Side-chain preferences of a minibinder against a Brassicaceae J domain-containing protein

The binder covers a mostly helical surface of a J domain-containing protein from Brassicaceae. Leucines, valines, prolines and a tyrosine make much of this surface nonpolar, while lysines, arginines and glutamates add charge along the helices and adjoining loops. All structures and binding effects described here are model predictions, and experiments might show otherwise.

Target sequence: MSKKIQEALRYCEENFEKGNLELALKCAVSVALANPKEPEPYAHVTAYRILLTAANHRTVTGEPDWYAVFGIKRGNKSSKSVAKSVERRCLEIIELLNGETVTFKAASGVYGLVSRGFEELKNEDRRRAYDQRSGFLL

Starting binder, of 82 residues: SIGDKIEKIVKDYIKEEGLDGKKISKKAMKKAKKEFKDALSLEDVEIGVDSVAPKYYKKVQATGKDEYDQIFQILLRLIVAL

Co-folded model of the target and the binder:
């Protein structure tokens, strides 16, 4: 199904399109709570939550806090460990979005966002520069 | 505290759903608290739920078990309660 789920998710998308990420997320969570086995409601939750986290968690330069976006810890982790964690999270996000990047507008935004974060954190030199300008290094 | 928020959300969940299964809810709450606590970031405490919720979503899809569904629903409510 169902047309009811599709209609409810369309309402979530309308709130997203108006720029109200918080209401879009709340609506998507309500649909997911009612339909926990359906993949589409949780794909919307995932998308709106990631976009909201990026909007709300900014560094001193105004960039997204990529560690918050990917849900990984900063600290004395090796560059290889960080790169693996980011890659694993990216793959998880792709899976949660049901592999359908063009099925709703927010998913396209998430793919663009996580691609940017992956580029910043996957490379040791890029990550070091990001950590430095973001105040994450001492 | 995050622990207090989790307990409040579980209590509200039990009331809203009319569950007599306090034993199941206590088990689910204890497990959710443990999973969330293990996933906590030092600087972004509210983000810890994001790292755990996909795990329980997958468990619900694979098994359909009420225990996993209850934990997943608690985690979804935490996402909104930030």
């Amino acid at each position: 199904m169902s047309k009811k789920i599709q209609e409810a998710l369309r309402y979530c998308e309308e709130n997203f399109e108006k720029g109200n990420l918080e209401l879009a997320l709340k609506c998507a969570v309500s649909v997911a709570l009612a339909n926990p086995k359906e993949p589409e409601p949780y794909a919307h939750v995932t998308a709106y939550r990631i976009l909201l986290t990026a909007a709300n968690h900014r560094t001193v330069t105004g960039e997204p806090d990529w560690y918050a976006v990917f849900g990984i810890k900063r600290g004395n982790k090796s560059s290889k460990s960080v790169a693996k964690s980011v890659e694993r999270r990216c793959l998880e996000i792709i899976e949660l979005l049901n592999g359908e990047t063009v099925t709703f507008k927010a998913a396209s935004g998430v793919y663009g966002l996580v691609s940017r974060g992956f580029e910043e954190l996957k490379n040791e030199d890029r990550r070091r520069a990001y950590d430095q300008r973001s105040g994450f290094l001492l | 505290s995050i622990g207090d928020k989790i307990e409040k959300i579980v209590k509200d969940y039990i009331k809203e759903e009319g569950l007599d299964g306090k034993k199941i809810s206590k088990k689910a709450m204890k497990k959710a608290k443990k999973e969330f606590k293990d996933a906590l970031s030092l600087e972004d405490v509210e983000i810890g739920v994001d790292s755990v919720a996909p795990k329980y979503y997958k468990k619900v899809q694979a098994t359909g078990k009420d225990e996993y569904d209850q934990i997943f629903q608690i985690l979804l409510r935490l996402i909104v309660a930030l």

The binder's third helix runs past target Arg49, Glu92, Leu96 and Tyr42, and its fourth lies against target Val29, Leu33, Pro36 and Tyr42. Each candidate is compared with the reference, the best design up to that point, which is initially the starting binder.

Predicted affinity for the target after Tyr57→Met + Leu82→Gln is reduced. In the third helix, Tyr57 rests on target Tyr42 and Leu96, whereas methionine reaches only Tyr42, and the binder shifts. Loop position 82 makes no lasting contact in either form. Loss of the ring is the likelier cause, although this pair cannot separate the mutations.

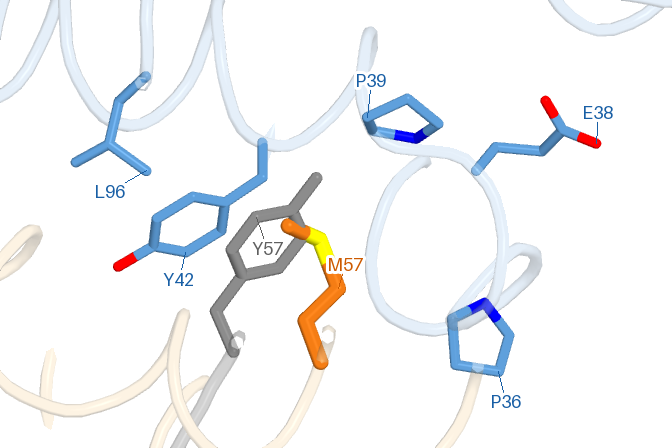
Tyr57→Met, with the old side chain in gray, the new one in orange, and target Pro36, Glu38, Pro39, Tyr42 and Leu96 in blue. Each close-up shows one of several predicted models, with close polar atoms joined by dashes; only those that persist from model to model count as bonds in the text.

Our model estimates that Ile71→Leu leaves binding about the same. Neither isomer steadily engages the target from this position in the fourth helix, so little effect is to be expected. The starting binder remains the reference.

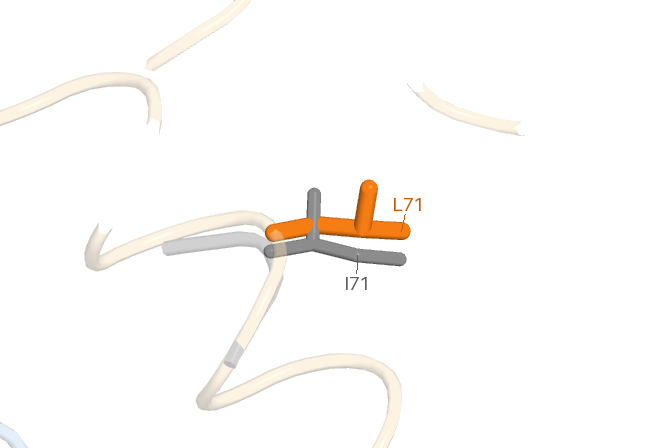
Ile71→Leu, with no target residue near enough to be drawn.

If Pro54→Phe is introduced, binding is predicted to improve greatly, and this candidate becomes the reference. Like the proline, phenylalanine lies against target Glu92 and Leu96, but its backbone also forms a hydrogen bond to target Tyr42. The binder repositions, bringing its Tyr57 onto target Pro39. Proline lacks an amide hydrogen and distorts helices, so the gain may reflect a more regular third helix as well as a larger nonpolar side chain.

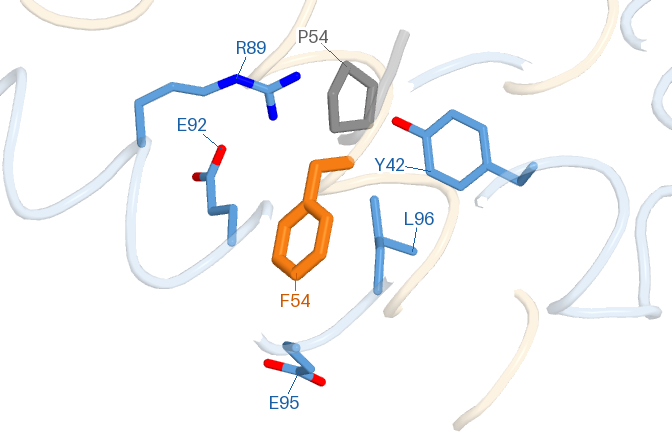
Pro54→Phe among target Tyr42, Arg89, Glu92, Glu95 and Leu96.

Computed affinity after Phe54→Tyr + Arg77→Val is essentially unchanged, and neither mutation is kept. Tyrosine preserves the phenylalanine's contacts and adds a hydrogen bond to target Glu95. In the fourth helix, valine settles against target Leu33, which the arginine only grazes. Losses elsewhere, including the contact of binder Lys58 with target Glu95, may offset these additions.

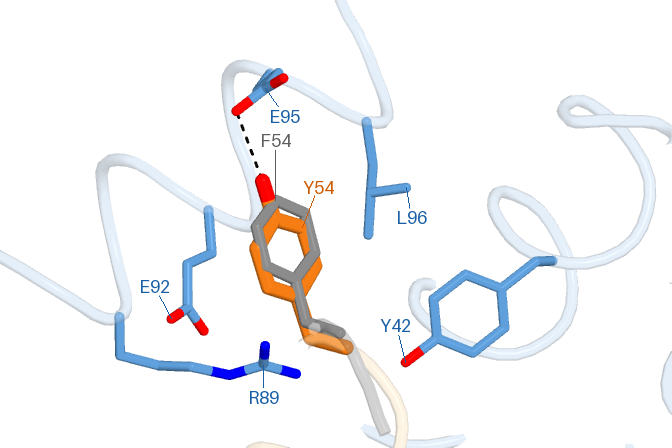
Phe54→Tyr beside target Tyr42, Glu92, Glu95 and Leu96.

The model estimates that Glu46→Leu does not appreciably change binding, so the reference stands. This glutamate in the third helix only brushes the target near Lys77 and Arg88. Leucine instead meets target His57 and Ala68, and its backbone bonds to target Arg49. Hydrogen bonds disappear elsewhere, which suggests an exchange of contacts with no net benefit.

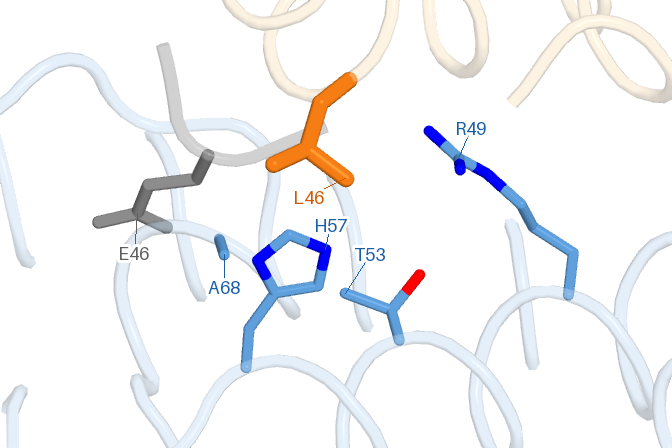
Glu46→Leu near target Arg49, Thr53, His57 and Ala68, with the old binder overlaid on the new pose.

If Ser41→Glu is introduced, binding is expected to weaken. Both versions of this loop residue merely skim target Lys73, and the new carboxylate forms no salt bridge with it. Hydrogen bonds to target Lys37 and Leu33 are lost farther away, but the local contacts do not explain the decline.

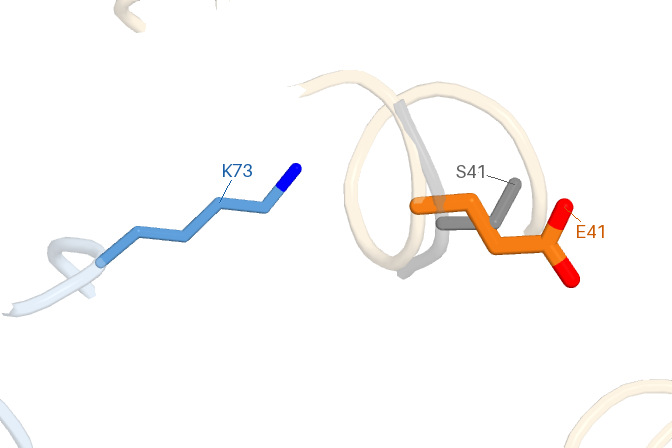
Ser41→Glu next to target Lys73.

Modelled affinity after Phe54→Tyr alone is about the same. The ring again lies on target Glu92 and Leu96, with an added hydrogen bond to target Glu95. Such a bond may do little more than replace the hydroxyl's bonds to water. Either aromatic residue appears to suit the site, and phenylalanine is retained.

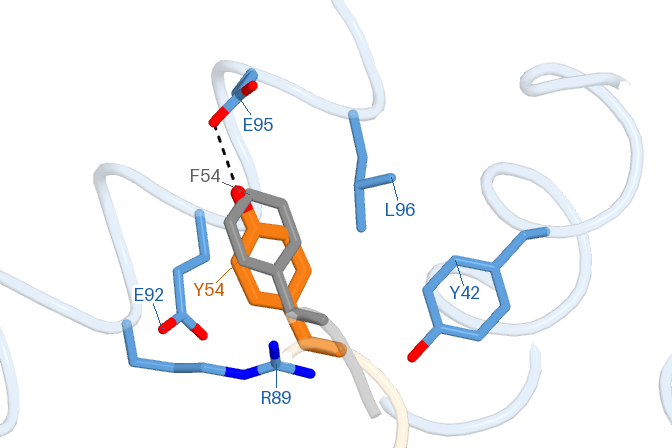
Phe54→Tyr with target Tyr42, Arg89, Glu92, Glu95 and Leu96.

Our model estimates that Phe72→Arg diminishes binding. From the fourth helix, Phe72 sits against target Pro36 and Tyr42. Arginine still touches Pro36 and forms hydrogen bonds to Tyr42 and the backbone of target Ala32 and Leu33, but the binder moves and its Phe54 loses the backbone bond to Tyr42. Polar bonds seem a poor substitute for aromatic packing on this patch.

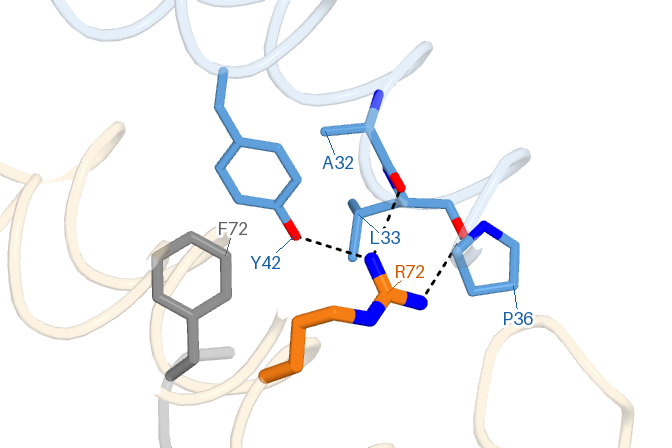
Phe72→Arg among target Ala32, Leu33, Pro36 and Tyr42.

With Phe72→Val in the binder, binding is predicted to weaken sharply. Valine keeps the contact with target Tyr42 but no longer reaches target Pro36, and the binder again shifts. Nonpolar character alone thus appears insufficient: the site probably needs a side chain large enough to span both residues.

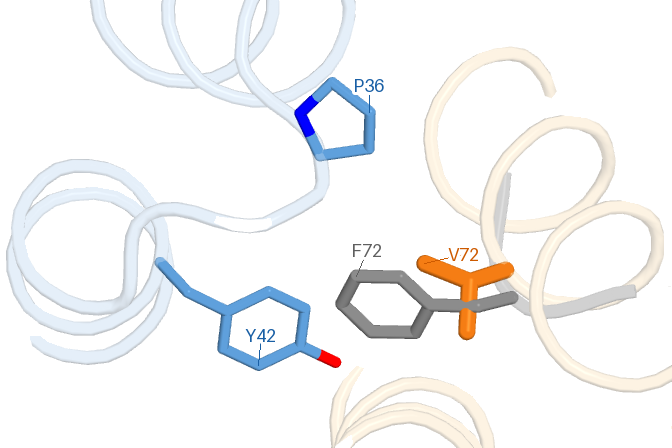
Phe72→Val facing target Pro36 and Tyr42.

Predicted affinity after Leu40→Trp is improved, making this candidate the reference. The backbone of loop residue Leu40 bonds to target Lys73, whereas tryptophan makes only glancing contact with it. Binder Asp44, however, now lies against that lysine and forms a salt bridge, and the backbone of binder Glu46 bonds to target Arg49. The benefit is therefore probably indirect, arising from how the loop and the adjoining helix settle.

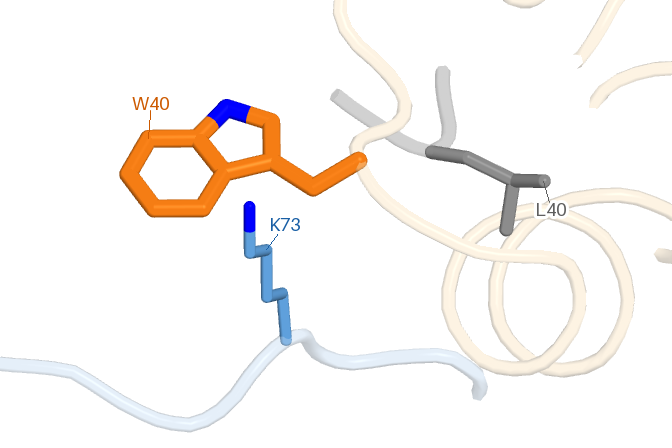
Leu40→Trp near target Lys73, with the old binder overlaid on the new pose.

By the model's estimate, Arg77→Ile diminishes binding. Both side chains rest on target Leu33, and although binder Asp44 loses its close packing with target Lys73, other contacts appear. The contacts offer no clear explanation, and β-branching is a doubtful one, since valine is tolerated here alongside Tyr54.

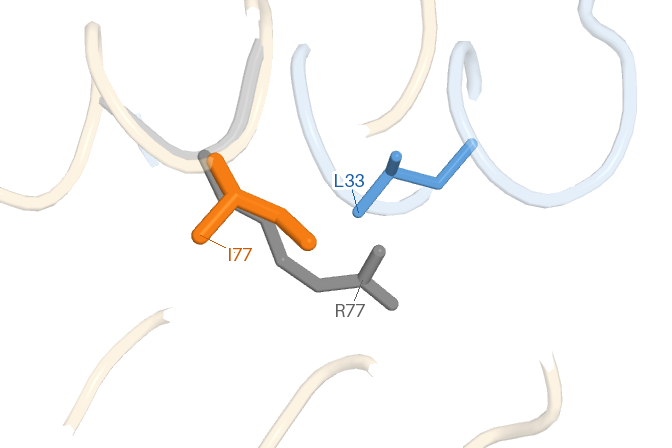
Arg77→Ile against target Leu33.

If Lys22→Leu is introduced, binding is expected to stay about the same. This loop position has no persistent contact with the target before or after, and the rest of the interface is undisturbed. The mutation is not carried forward.

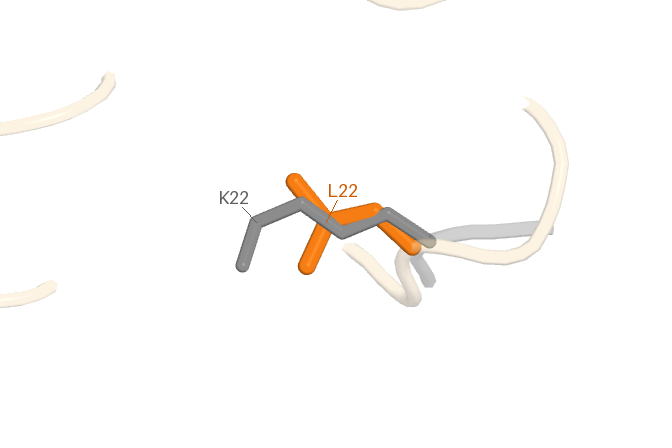
Lys22→Leu, with no target residue close enough to appear.

Computed affinity after Asp69→Ile is reduced. In the fourth helix, aspartate touches target Pro36, and isoleucine extends that contact to target Lys37. Elsewhere, however, binder Asp44 loses its salt bridge to target Lys73, and binder Glu46 its backbone bond to target Arg49. These distant losses may outweigh the local gain.

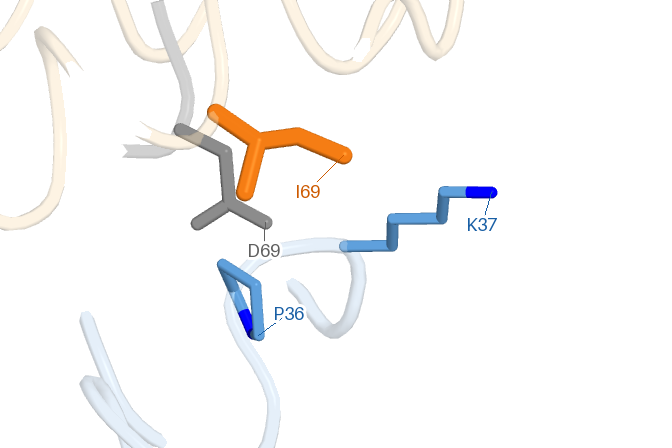
Asp69→Ile beside target Pro36 and Lys37.

Our model estimates that Asp4→Lys greatly diminishes binding. Position 4, in the first helix, has no stable target contact with either charge, so direct contacts cannot account for this. Binder Lys58 loses its salt bridge to target Glu95, and binder Glu43 comes near the similarly charged target Asp65, suggesting an indirect disturbance of the interface.

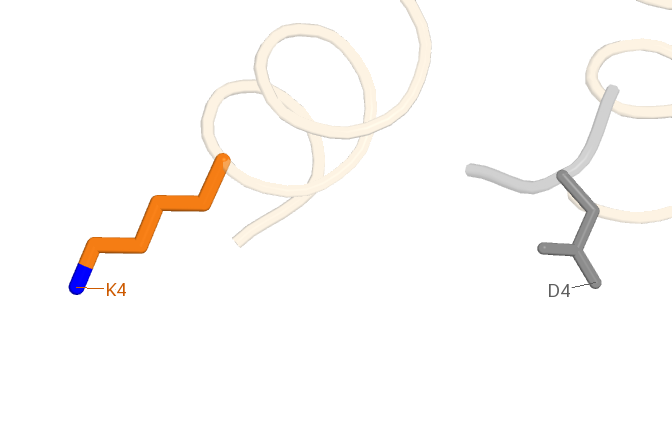
Asp4→Lys, with the old binder overlaid on the new pose and no target residue near enough to draw.

If Phe72→Arg + Leu76→Asp is introduced, binding is predicted to weaken severely. Arginine gives up the ring's packing on target Pro36 and Tyr42 and only skims the surface. Leu76, a helical turn away, covers target Ala32, Leu33 and Tyr42, of which aspartate retains only Leu33. Placing charges on this nonpolar patch is probably costly, although the aspartate's own share is not isolated.

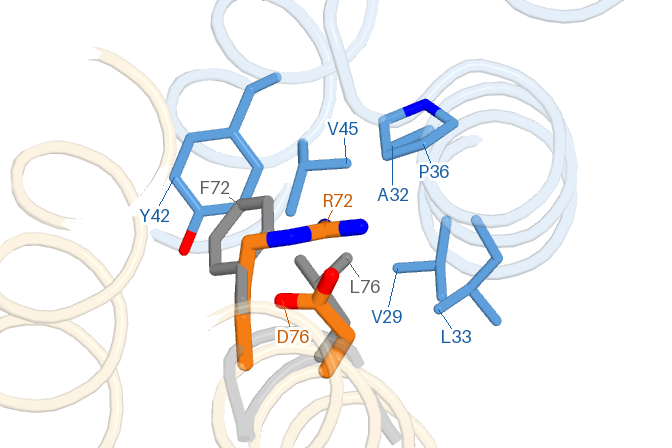
Phe72→Arg + Leu76→Asp among target Val29, Ala32, Leu33, Pro36, Tyr42 and Val45.

Modelled affinity after Tyr57→Met alone is greatly reduced. In the reference, the tyrosine spans target Pro39, Tyr42 and Leu96, while methionine holds only Tyr42. No other contacts change, which supports the inference that the broad ring matters because it bridges separate parts of the target surface.

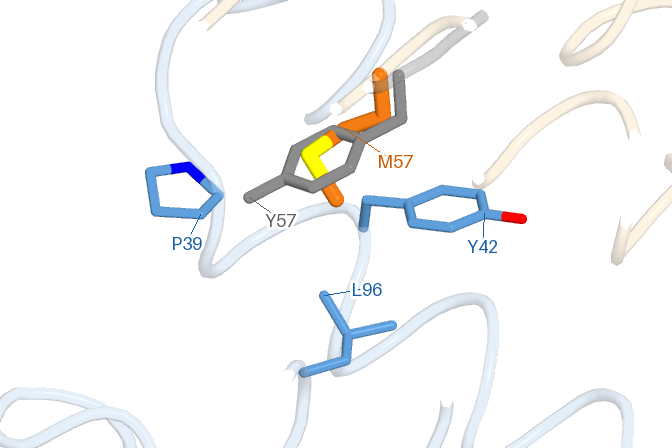
Tyr57→Met with target Pro39, Tyr42 and Leu96.

The model estimates that Trp40→Glu + Asp69→Ile boosts binding, and both mutations are kept. Glutamate forms a salt bridge with target Lys73, which tryptophan hardly reaches, and binder Asp44 keeps its own bridge to that lysine. Isoleucine again adds target Lys37 to the contact with Pro36. Because Asp69→Ile alone is unfavorable, the comparison points to Glu40 as the helpful change in this background, plausibly through charge pairing.

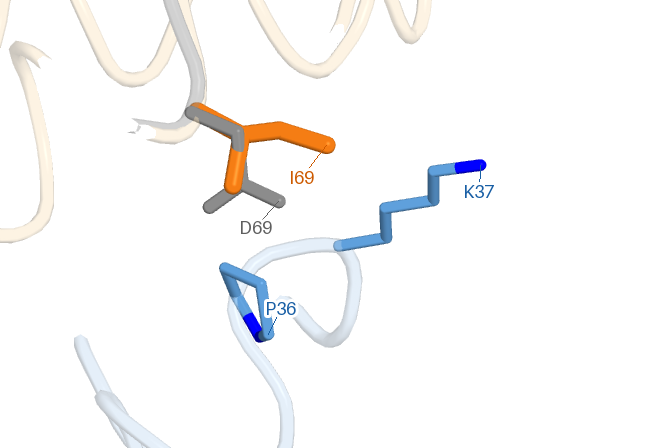
Asp69→Ile against target Pro36 and Lys37.

This candidate is the best overall. It differs from the start by Leu40→Glu + Pro54→Phe + Asp69→Ile, is predicted to bind far better, and has a confidently modelled interface.

Final binder: SIGDKIEKIVKDYIKEEGLDGKKISKKAMKKAKKEFKDAESLEDVEIGVDSVAFKYYKKVQATGKDEYIQIFQILLRLIVAL

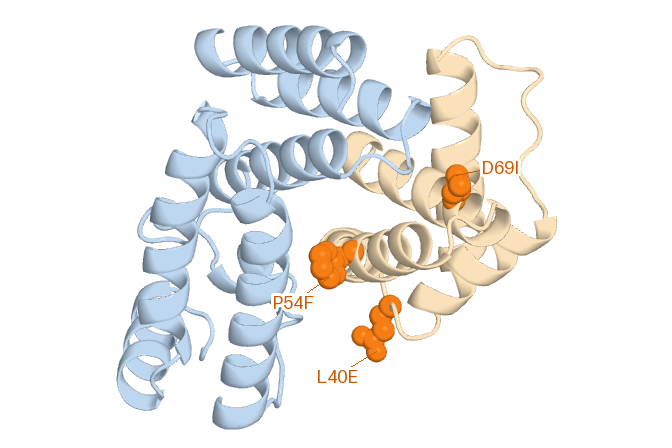
The final complex, with the target in pale blue, the binder in pale orange, and side chains that differ from the start as orange spheres.

The predictions favor a binder that presents aromatic rings around target Tyr42: phenylalanine or tyrosine at position 54 against target Glu92 and Leu96, tyrosine at 57 across target Pro39, Tyr42 and Leu96, and phenylalanine at 72 against target Pro36 and Tyr42. Binder Leu76 continues this nonpolar face over target Ala32 and Leu33. Around that core, the preferred design pairs opposite charges, with binder Glu40 and Asp44 at target Lys73, binder Asp50 at target Arg49, and binder Lys58 at target Glu95, although of these only position 40 is varied. Ile69 belongs to that design without evidence of a benefit of its own.

The predictions disfavor proline at binder position 54, loss of the ring at 57 or 72, and charges placed together at 72 and 76. They also disfavor glutamate at 41, isoleucine at 77 and lysine at 4, for less evident reasons. Added hydrogen bonds or nonpolar contacts do not reliably raise predicted affinity, and are best judged by whether the aromatic core and its surrounding salt bridges stay intact.